# Interface variants of a minibinder against a class A beta-lactamase

The target was a protein from Thermoactinomycetaceae containing a class A beta-lactamase catalytic domain. Its site consisted mostly of loops, bordered by helix and strand residues. All structures and effects below are predictions, and none rests on measurement.

Target sequence: MNGQSPFQKLSGSLDAWKKKSSGIWGIWMEDLNTGEKWIWNEKQPFVAASMIKVPVMVAVYRAHALGKLCLSDRIELRREDRVGGSGVLQHLSYGTKFTIQDLVTLMIIQSDNTATNLLIDRLGKEFVQETLLALEMTDTVFINRLHIVPAGSNKTNQITAKDMARCFRLLATGQAVSRDASRKMVEILKKQQWRNCLPGRLPPSDSEIIGSLPRWEMAHKTGWVNQTLHDGGILYIASHSLILVVLSSGLDHHQAQREINHIGKWVYDAYTQASR

Starting 76-residue binder: GIDYEAALEDLLNDEDFQRLLPFYDRHEGPNELYRGFEKVFARIAEKYGMDDAQLEILFDALAERTNGRYKFFFIY

Backbone model:
């Protein structure tokens, strides 16, 4: 009864699942409190989809820290800035100005592609690439704005589970830009509205009792494009902080979502001792 | 509903779309290439009253018609 940690129980579920899974997966699971890890294909490149928005957010905060912009600076939404896919800015009145802080929030919590491209245009492609290097995300490829035209074999943004896990670890430990910047970025990630993947089958995080502490919190970002579904972030549960990165390709969207939901539930069950 | 066959023909006959295809084939210039395709797709979507999900059906039809040569996807 004291011979198996929560992470060892999780690892057993993941091992059994791996034997029967289909599709291509890149996974990094890490308990920051114990150092335990479960890793599979961590250097496998994947089409980034919206996961690239996490290091773009870090780039915004890095630019702020370097004095290259203020988070209160405002950017005008122009018709030519419209980008399809996820987000709400593409549906708002053109000419409206938004603070950089609000654009970051929309980019993360609504996966807003229009907000993302406004921020990339403000930062410049080279600055985003420099930020990836500063984060030591050396297998992460940033080559273009978010767009409806996926590149051919090698003309798209790419991520790995190892690099995304590094990004989230730096955020979780206060090392992305600064401790204060990391805290602010984690708080944005906690307000994520796309909760259908890793947390999709977890019980509600808050209690019915007003003022009580949440049962869990997750600071995370999803990414989705044809036959590609990702979720990754930081799960706070049972006094543990967990890095969870699950990248997938080659599956129908609903199949991939169901598999990611199972993984999230196994993490929850392992750490909450749901057995009787 | 939406006449996807007519929309596909309008797309394939669109002069701007045809002008952009060689750049797609050469994997060139992401900013101007992406903006050009976006304008064409926005024009078709407006003409046929398509939302993003319906436009993705057109993307699939284009991919099928071109044997997978020209694939377009939204990012979420």
């Amino acid at each position: 009864m004291n011979g198996q940690s929560p992470f060892q129980k999780l690892s057993g579920s993941l091992d059994a699942w791996k034997k029967k899974s289909s599709g291509i997966w890149g996974i990094w699971m890490e308990d920051l409190n114990t150092g335990e890890k479960w890793i599979w294909n961590e250097k496998q490149p994947f089409v980034a989809a919206s996961m690239i928005k996490v290091p773009v957010m870090v780039a915004v905060y890095r630019a702020h820290a370097l004095g290259k912009l203020c988070l209160s600076d405002r950017i005008e939404l122009r018709r030519e800035d419209r980008v399809g896919g996820s987000g709400v800015l593409q549906h708002l009145s053109y000419g409206t100005k938004f603070t950089i802080q609000d654009l970051v929030t929309l980019m993360i919590i609504q996966s807003d592609n229009t907000a993302t491209n406004l921020l990339i245009d403000r930062l410049g492609k080279e600055f985003v690439q420099e930020t990836l290097l500063a984060l030591e995300m050396t297998d992460t490829v940033f080559i273009n704005r978010l767009h409806i035209v996926p590149a051919g074999s090698n003309k798209t943004n790419q991520i790995t589970a190892k690099d995304m896990a590094r990004c989230f670890r730096l955020l979780a430990t206060g090392q992305a830009v600064s401790r204060d910047a990391s805290r602010k970025m984690v708080e944005i990630l906690k307000k994520q509205q796309w909760r259908n993947c890793l947390p999709g089958r977890l019980p509600p995080s808050d209690s019915e009792i007003i003022g009580s502490l949440p049962r869990w919190e997750m600071a995370h970002k999803t990414g989705w494009v044809n036959q590609t579904l990702h979720d990754g972030g930081i799960l706070y549960i049972a006094s543990h902080s967990l890095i969870l990165v699950v990248l997938s390709s080659g599956l129908d969207h609903h199949q991939a979502q169901r598999e990611i939901n199972h993984i999230g539930k196994w993490v929850y069950d392992a750490y909450t001792q749901a057995s009787r | 509903g939406i006449d996807y066959e007519a929309a596909l023909e309008d797309l394939l006959n669109d002069e701007d779309f045809q002008r952009l295809l060689p750049f797609y084939d050469r994997h060139e210039g992401p900013n101007e290439l992406y903006r050009g395709f976006e304008k064409v797709f926005a024009r078709i979507a407006e003409k046929y009253g398509m939302d993003d999900a319906q436009l993705e059906i057109l993307f699939d039809a284009l991919a099928e018609r071109t044997n997978g040569r020209y694939k377009f996807f939204f990012i979420y």

Each trial edited the best design so far, and edits were carried forward only where stated.

## Helix 3 and the C-terminal loop

Trial 1 made R35A in binder helix 3, and predicted affinity was essentially unchanged. Arginine had placed a positive charge near target R145, whereas alanine only grazed target H147. Removing the like charge brought no evident benefit.

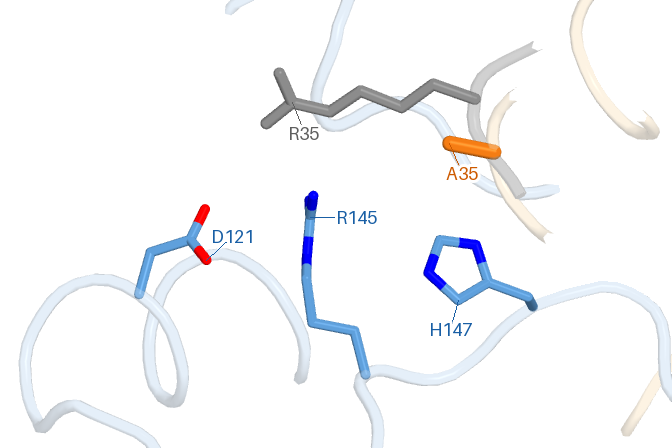
R35A near target R145 and H147, with the old side chain gray, the new one orange and target residues blue. Here and below, any dashes link polar atoms that lie close in one sampled model; the text follows the consensus of the predictions, so the two can differ.

Trial 2 combined D52H in helix 4 with F74S in the C-terminal loop; computed binding went down. D52 had formed a salt bridge with target R82 and a hydrogen bond to the G85 backbone, while F74 had rested on target G84, G85 and I148. The variant could not be placed reliably, and either loss may have mattered.

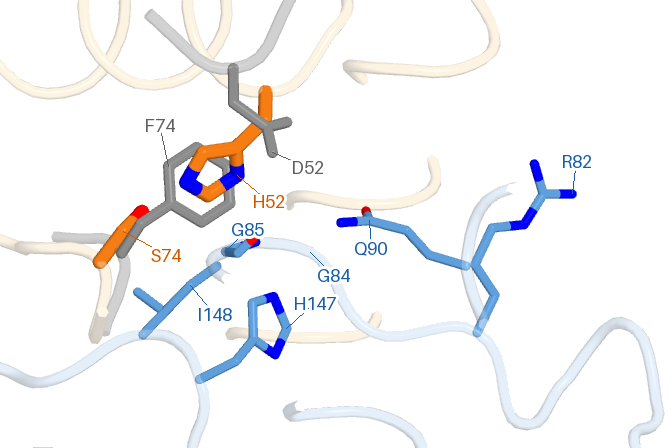
D52H and F74S with target R82, G84, G85 and I148.

With the loop edits F72D and F74N in trial 3, predicted affinity decreased sharply. F72 had only brushed target I148 and V149, while F74 had been well packed. The new contacts were uncertain, but polar side chains plausibly suited this nonpolar surface poorly.

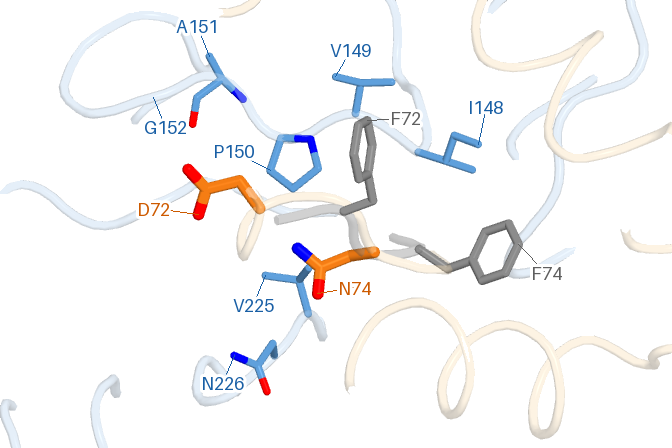
F72D and F74N, laid onto the earlier design's pose, near target I148, V149 and P150.

Trial 4, I75F in the same loop, left computed binding about level. Phenylalanine kept the backbone hydrogen bonds to target S86 and N113 and the packing against A49 and L146, exchanging S50 for H147, V149 and V225. The pocket apparently tolerated a larger hydrophobic group without rewarding it.

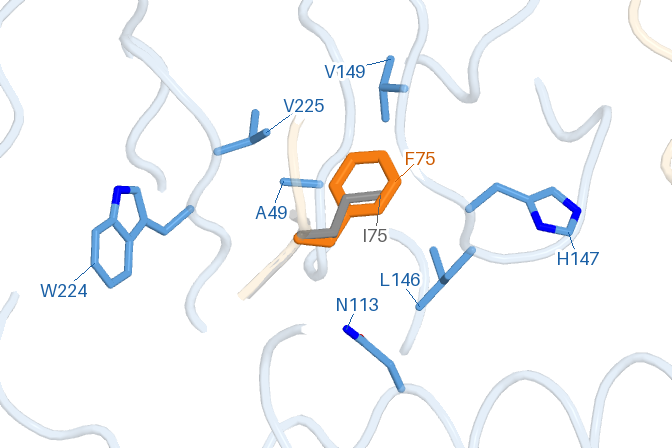
I75F among target A49, L146, H147, V149 and V225.

Trial 5 introduced N31D in helix 3, and predicted affinity increased. Aspartate retained asparagine's contact with target R145 and added a salt bridge to K125. A similarly sized but negative side chain probably complemented this basic patch. The edit was carried forward.

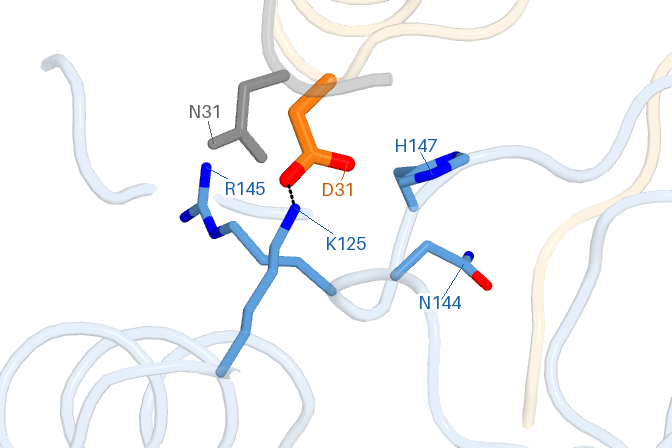
N31D beside target K125, N144 and R145.

Trial 6 paired A42F and E46D farther along helix 3 and was superior by the score. A42 had lacked a steady contact, but phenylalanine lay against target R82, V83 and G84. E46 had scarcely reached target R79, whereas aspartate formed salt bridges with R79 and R82. Binder H27 also gained a backbone hydrogen bond to target K155. Added packing, better-placed charge or both could explain the gain, and both edits were kept.

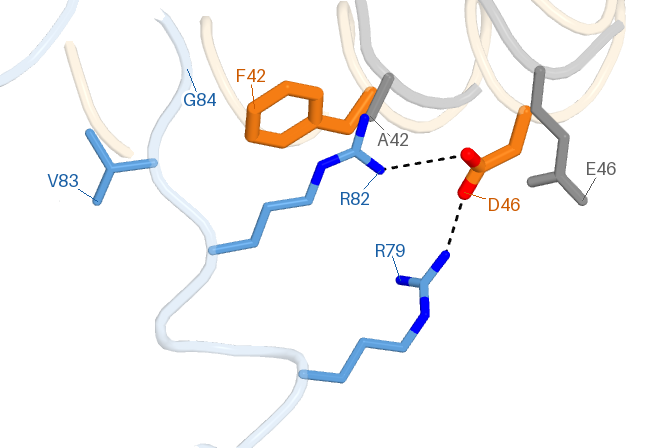
A42F and E46D with target R79, R82, V83 and G84.

## The pocket around binder position 75

In trial 7, D31Q and I75Y were made together, and computed binding went down. Glutamine gave up the salt bridge to target K125 and the hydrogen bond to the R145 backbone, bonding instead to N144 and H147. Tyrosine lost packing against target S50 but reached V225 and hydrogen-bonded to T156. The new bonds apparently did not offset the costs.

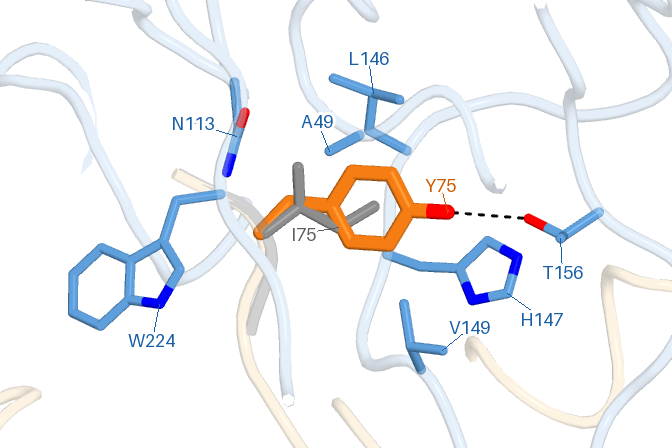
I75Y among target A49, L146, V149 and T156.

Trial 8, with F72L and I75H, was inferior by the score. Leucine preserved the contact with target I148 and added P150. Histidine lost target S50 and hydrogen-bonded to the H147 backbone. Placing a polar ring among hydrophobic residues may have been costly, although neither edit was isolated.

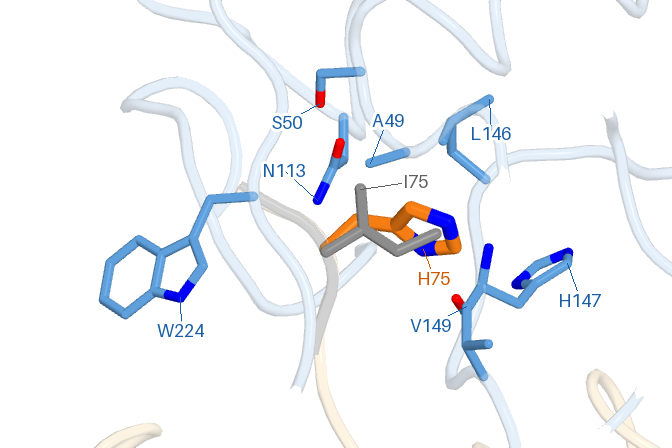
I75H near target A49, S50, L146 and H147.

Trial 9 tested I75Y alone, and predicted affinity decreased. Tyrosine again traded target S50 for V225 and T156, with its backbone bonds intact, so it was unfavorable even without D31Q. Because phenylalanine had been tolerated, the cost of burying a polar group seemed a likelier cause than ring size, consistent with histidine as well.

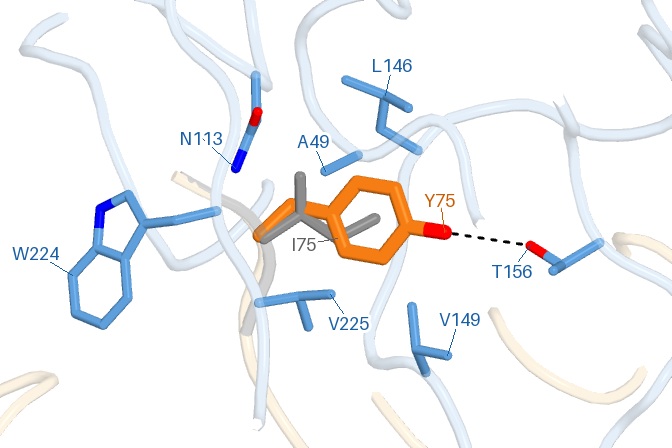
I75Y with target L146, V149, T156 and V225.

## Contacts around target G85 and I148

Trial 10 combined R35A with the loop edit F73V, and computed binding went up. Alanine removed the like charge near target R145 and settled against H147. Valine kept the backbone pairing with target V149 and the contact with A151, but touched V225 instead of N226. Binder Y34 gained contacts with target N144 and V149 and a hydrogen bond to the K155 backbone, while binder H27 lost its bond to K155. The earlier neutrality of R35A pointed toward F73V or the combination, though the background had since changed. Both edits were retained.

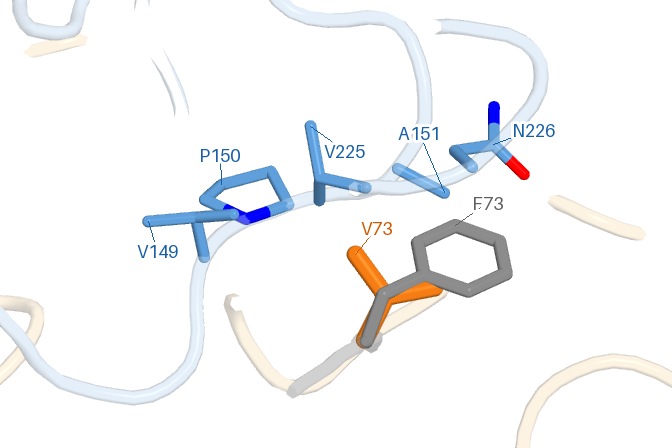
F73V beside target V149, A151, V225 and N226.

For trial 11, Y34F in helix 3 accompanied F74Q, and predicted affinity decreased greatly. Without its hydroxyl, residue 34 could not bond to the target K155 backbone. Glutamine hydrogen-bonded to the target G85 backbone but lost G84, and binder D52 lost its own bond to G85. Both the missing hydroxyl and the missing ring may have contributed.

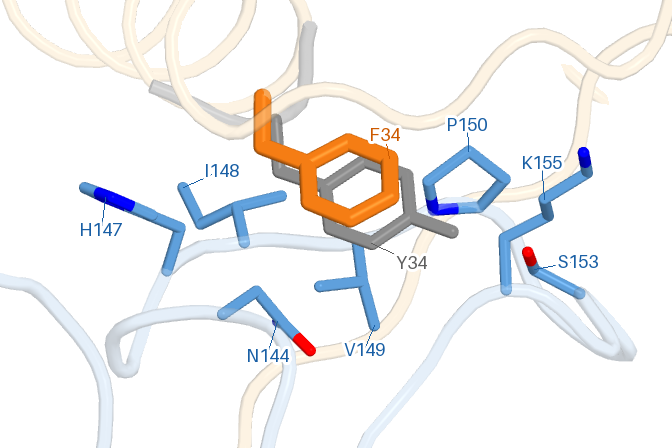
Y34F near target N144, V149, P150 and K155.

Trial 12, E38D in helix 3 with D52L, proved inferior by the score. The shorter acid still engaged target H147 and bonded to the I148 backbone, but lost packing against V83 and I148 and the bond to the G84 backbone. D52 had by then been hydrogen-bonding to target G85 and Q90; leucine merely leaned on Q90. Shorter reach, lost polar bonds or both were plausible causes.

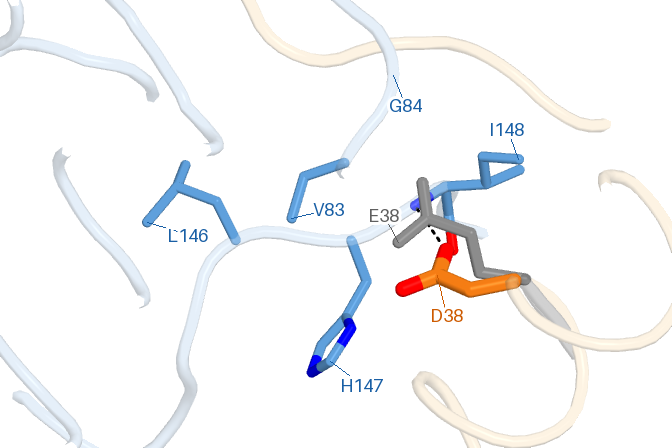
E38D with target V83, G84, H147 and I148.

D52N and F74P made up trial 13, in which computed binding went down steeply. Asparagine held the hydrogen bond to target Q90 but not that to G85. Proline made only glancing contacts where phenylalanine had covered target G84, G85 and I148. Glycines leave the backbone exposed for a flat ring to lie on, which proline probably could not exploit, though its effect was not isolated.

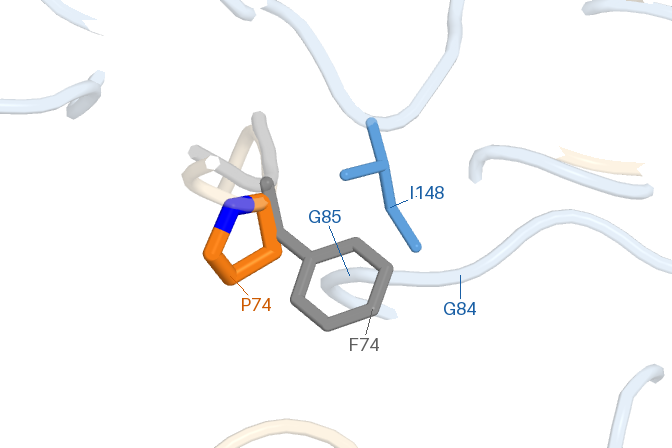
F74P beside target G84, G85 and I148.

Trial 14 joined D52N with F74L, and predicted affinity decreased. Here asparagine bonded to the target G85 backbone and lost Q90, while leucine touched the same residues as phenylalanine. Binder H27 lost contact with target K155. The decline was milder than in trial 13, which shared D52N, suggesting that leucine replaced the ring's packing better than proline did.

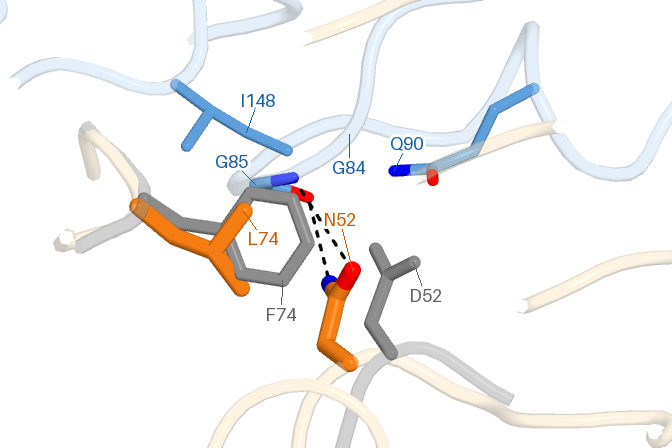
F74L and D52N with target G84, G85, Q90 and I148.

## The loop before helix 3

Trial 15 introduced H27P and G29D in this binder loop, and computed binding went up. Proline touched target K155, as histidine had. Aspartate only skimmed target K125, where glycine had made no steady contact. These direct contacts explained little. Elsewhere, binder D31 regained a salt bridge with target K125, binder E32 gained one with target R145, and binder F72 reached target P150. A stiffer, more acidic loop may have helped seat the helix. Both edits were kept.

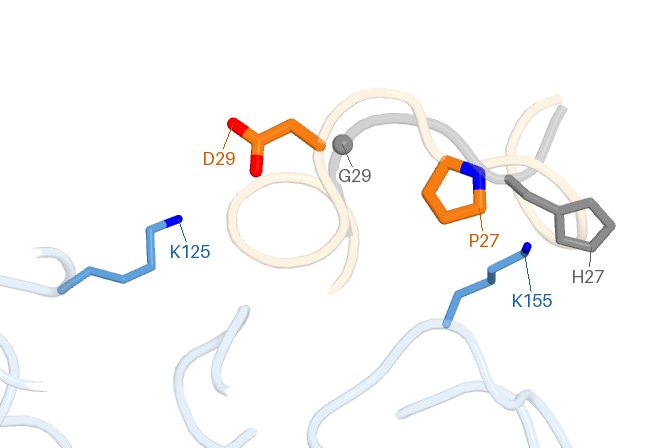
H27P and G29D near target K125 and K155.

## The whole interface

The best design overall came from trial 15 and carried H27P, G29D, N31D, R35A, A42F, E46D and F73V. It was far superior to the start by the score, and its interface was predicted with confidence.

Final sequence: GIDYEAALEDLLNDEDFQRLLPFYDRPEDPDELYAGFEKVFFRIADKYGMDDAQLEILFDALAERTNGRYKFVFIY

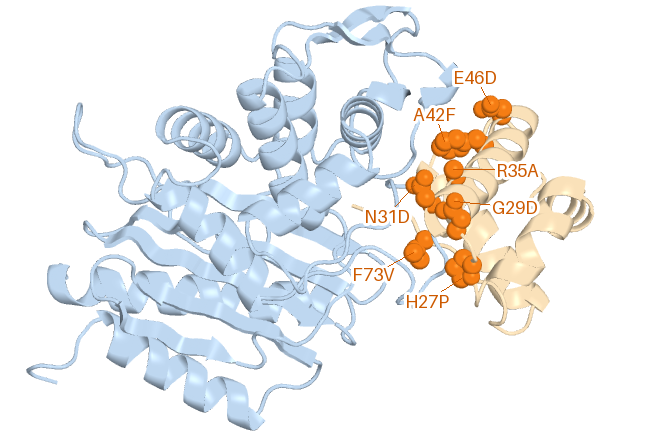
The final complex, with the target pale blue, the binder pale orange and side chains that differ from the start as orange spheres.

The predictions favored an acidic helix 3 facing the target's basic patches: binder D31 and E32 near target K125 and R145, and binder D46 near target R79 and R82. Between them, the preferred design had tyrosine at 34, a long acid at 38 spanning the target loops, and phenylalanine at 41 and 42. Aspartate at 52 supplied hydrogen bonds from helix 4. P27, D29, A35, F42, D46 and V73 were favored only as members of paired edits.

In the C-terminal loop, the predictions favored backbone hydrogen bonds supported by nonpolar packing, with valine at 73, phenylalanine at 74, isoleucine or phenylalanine at 75, and the unvaried Y76 against target W224. They argued against polar rings at 75, most directly tyrosine. Replacing F74 or D52, shortening E38, or removing the Y34 hydroxyl or the D31 charge also accompanied lower predicted affinity, although each was tested only alongside another edit.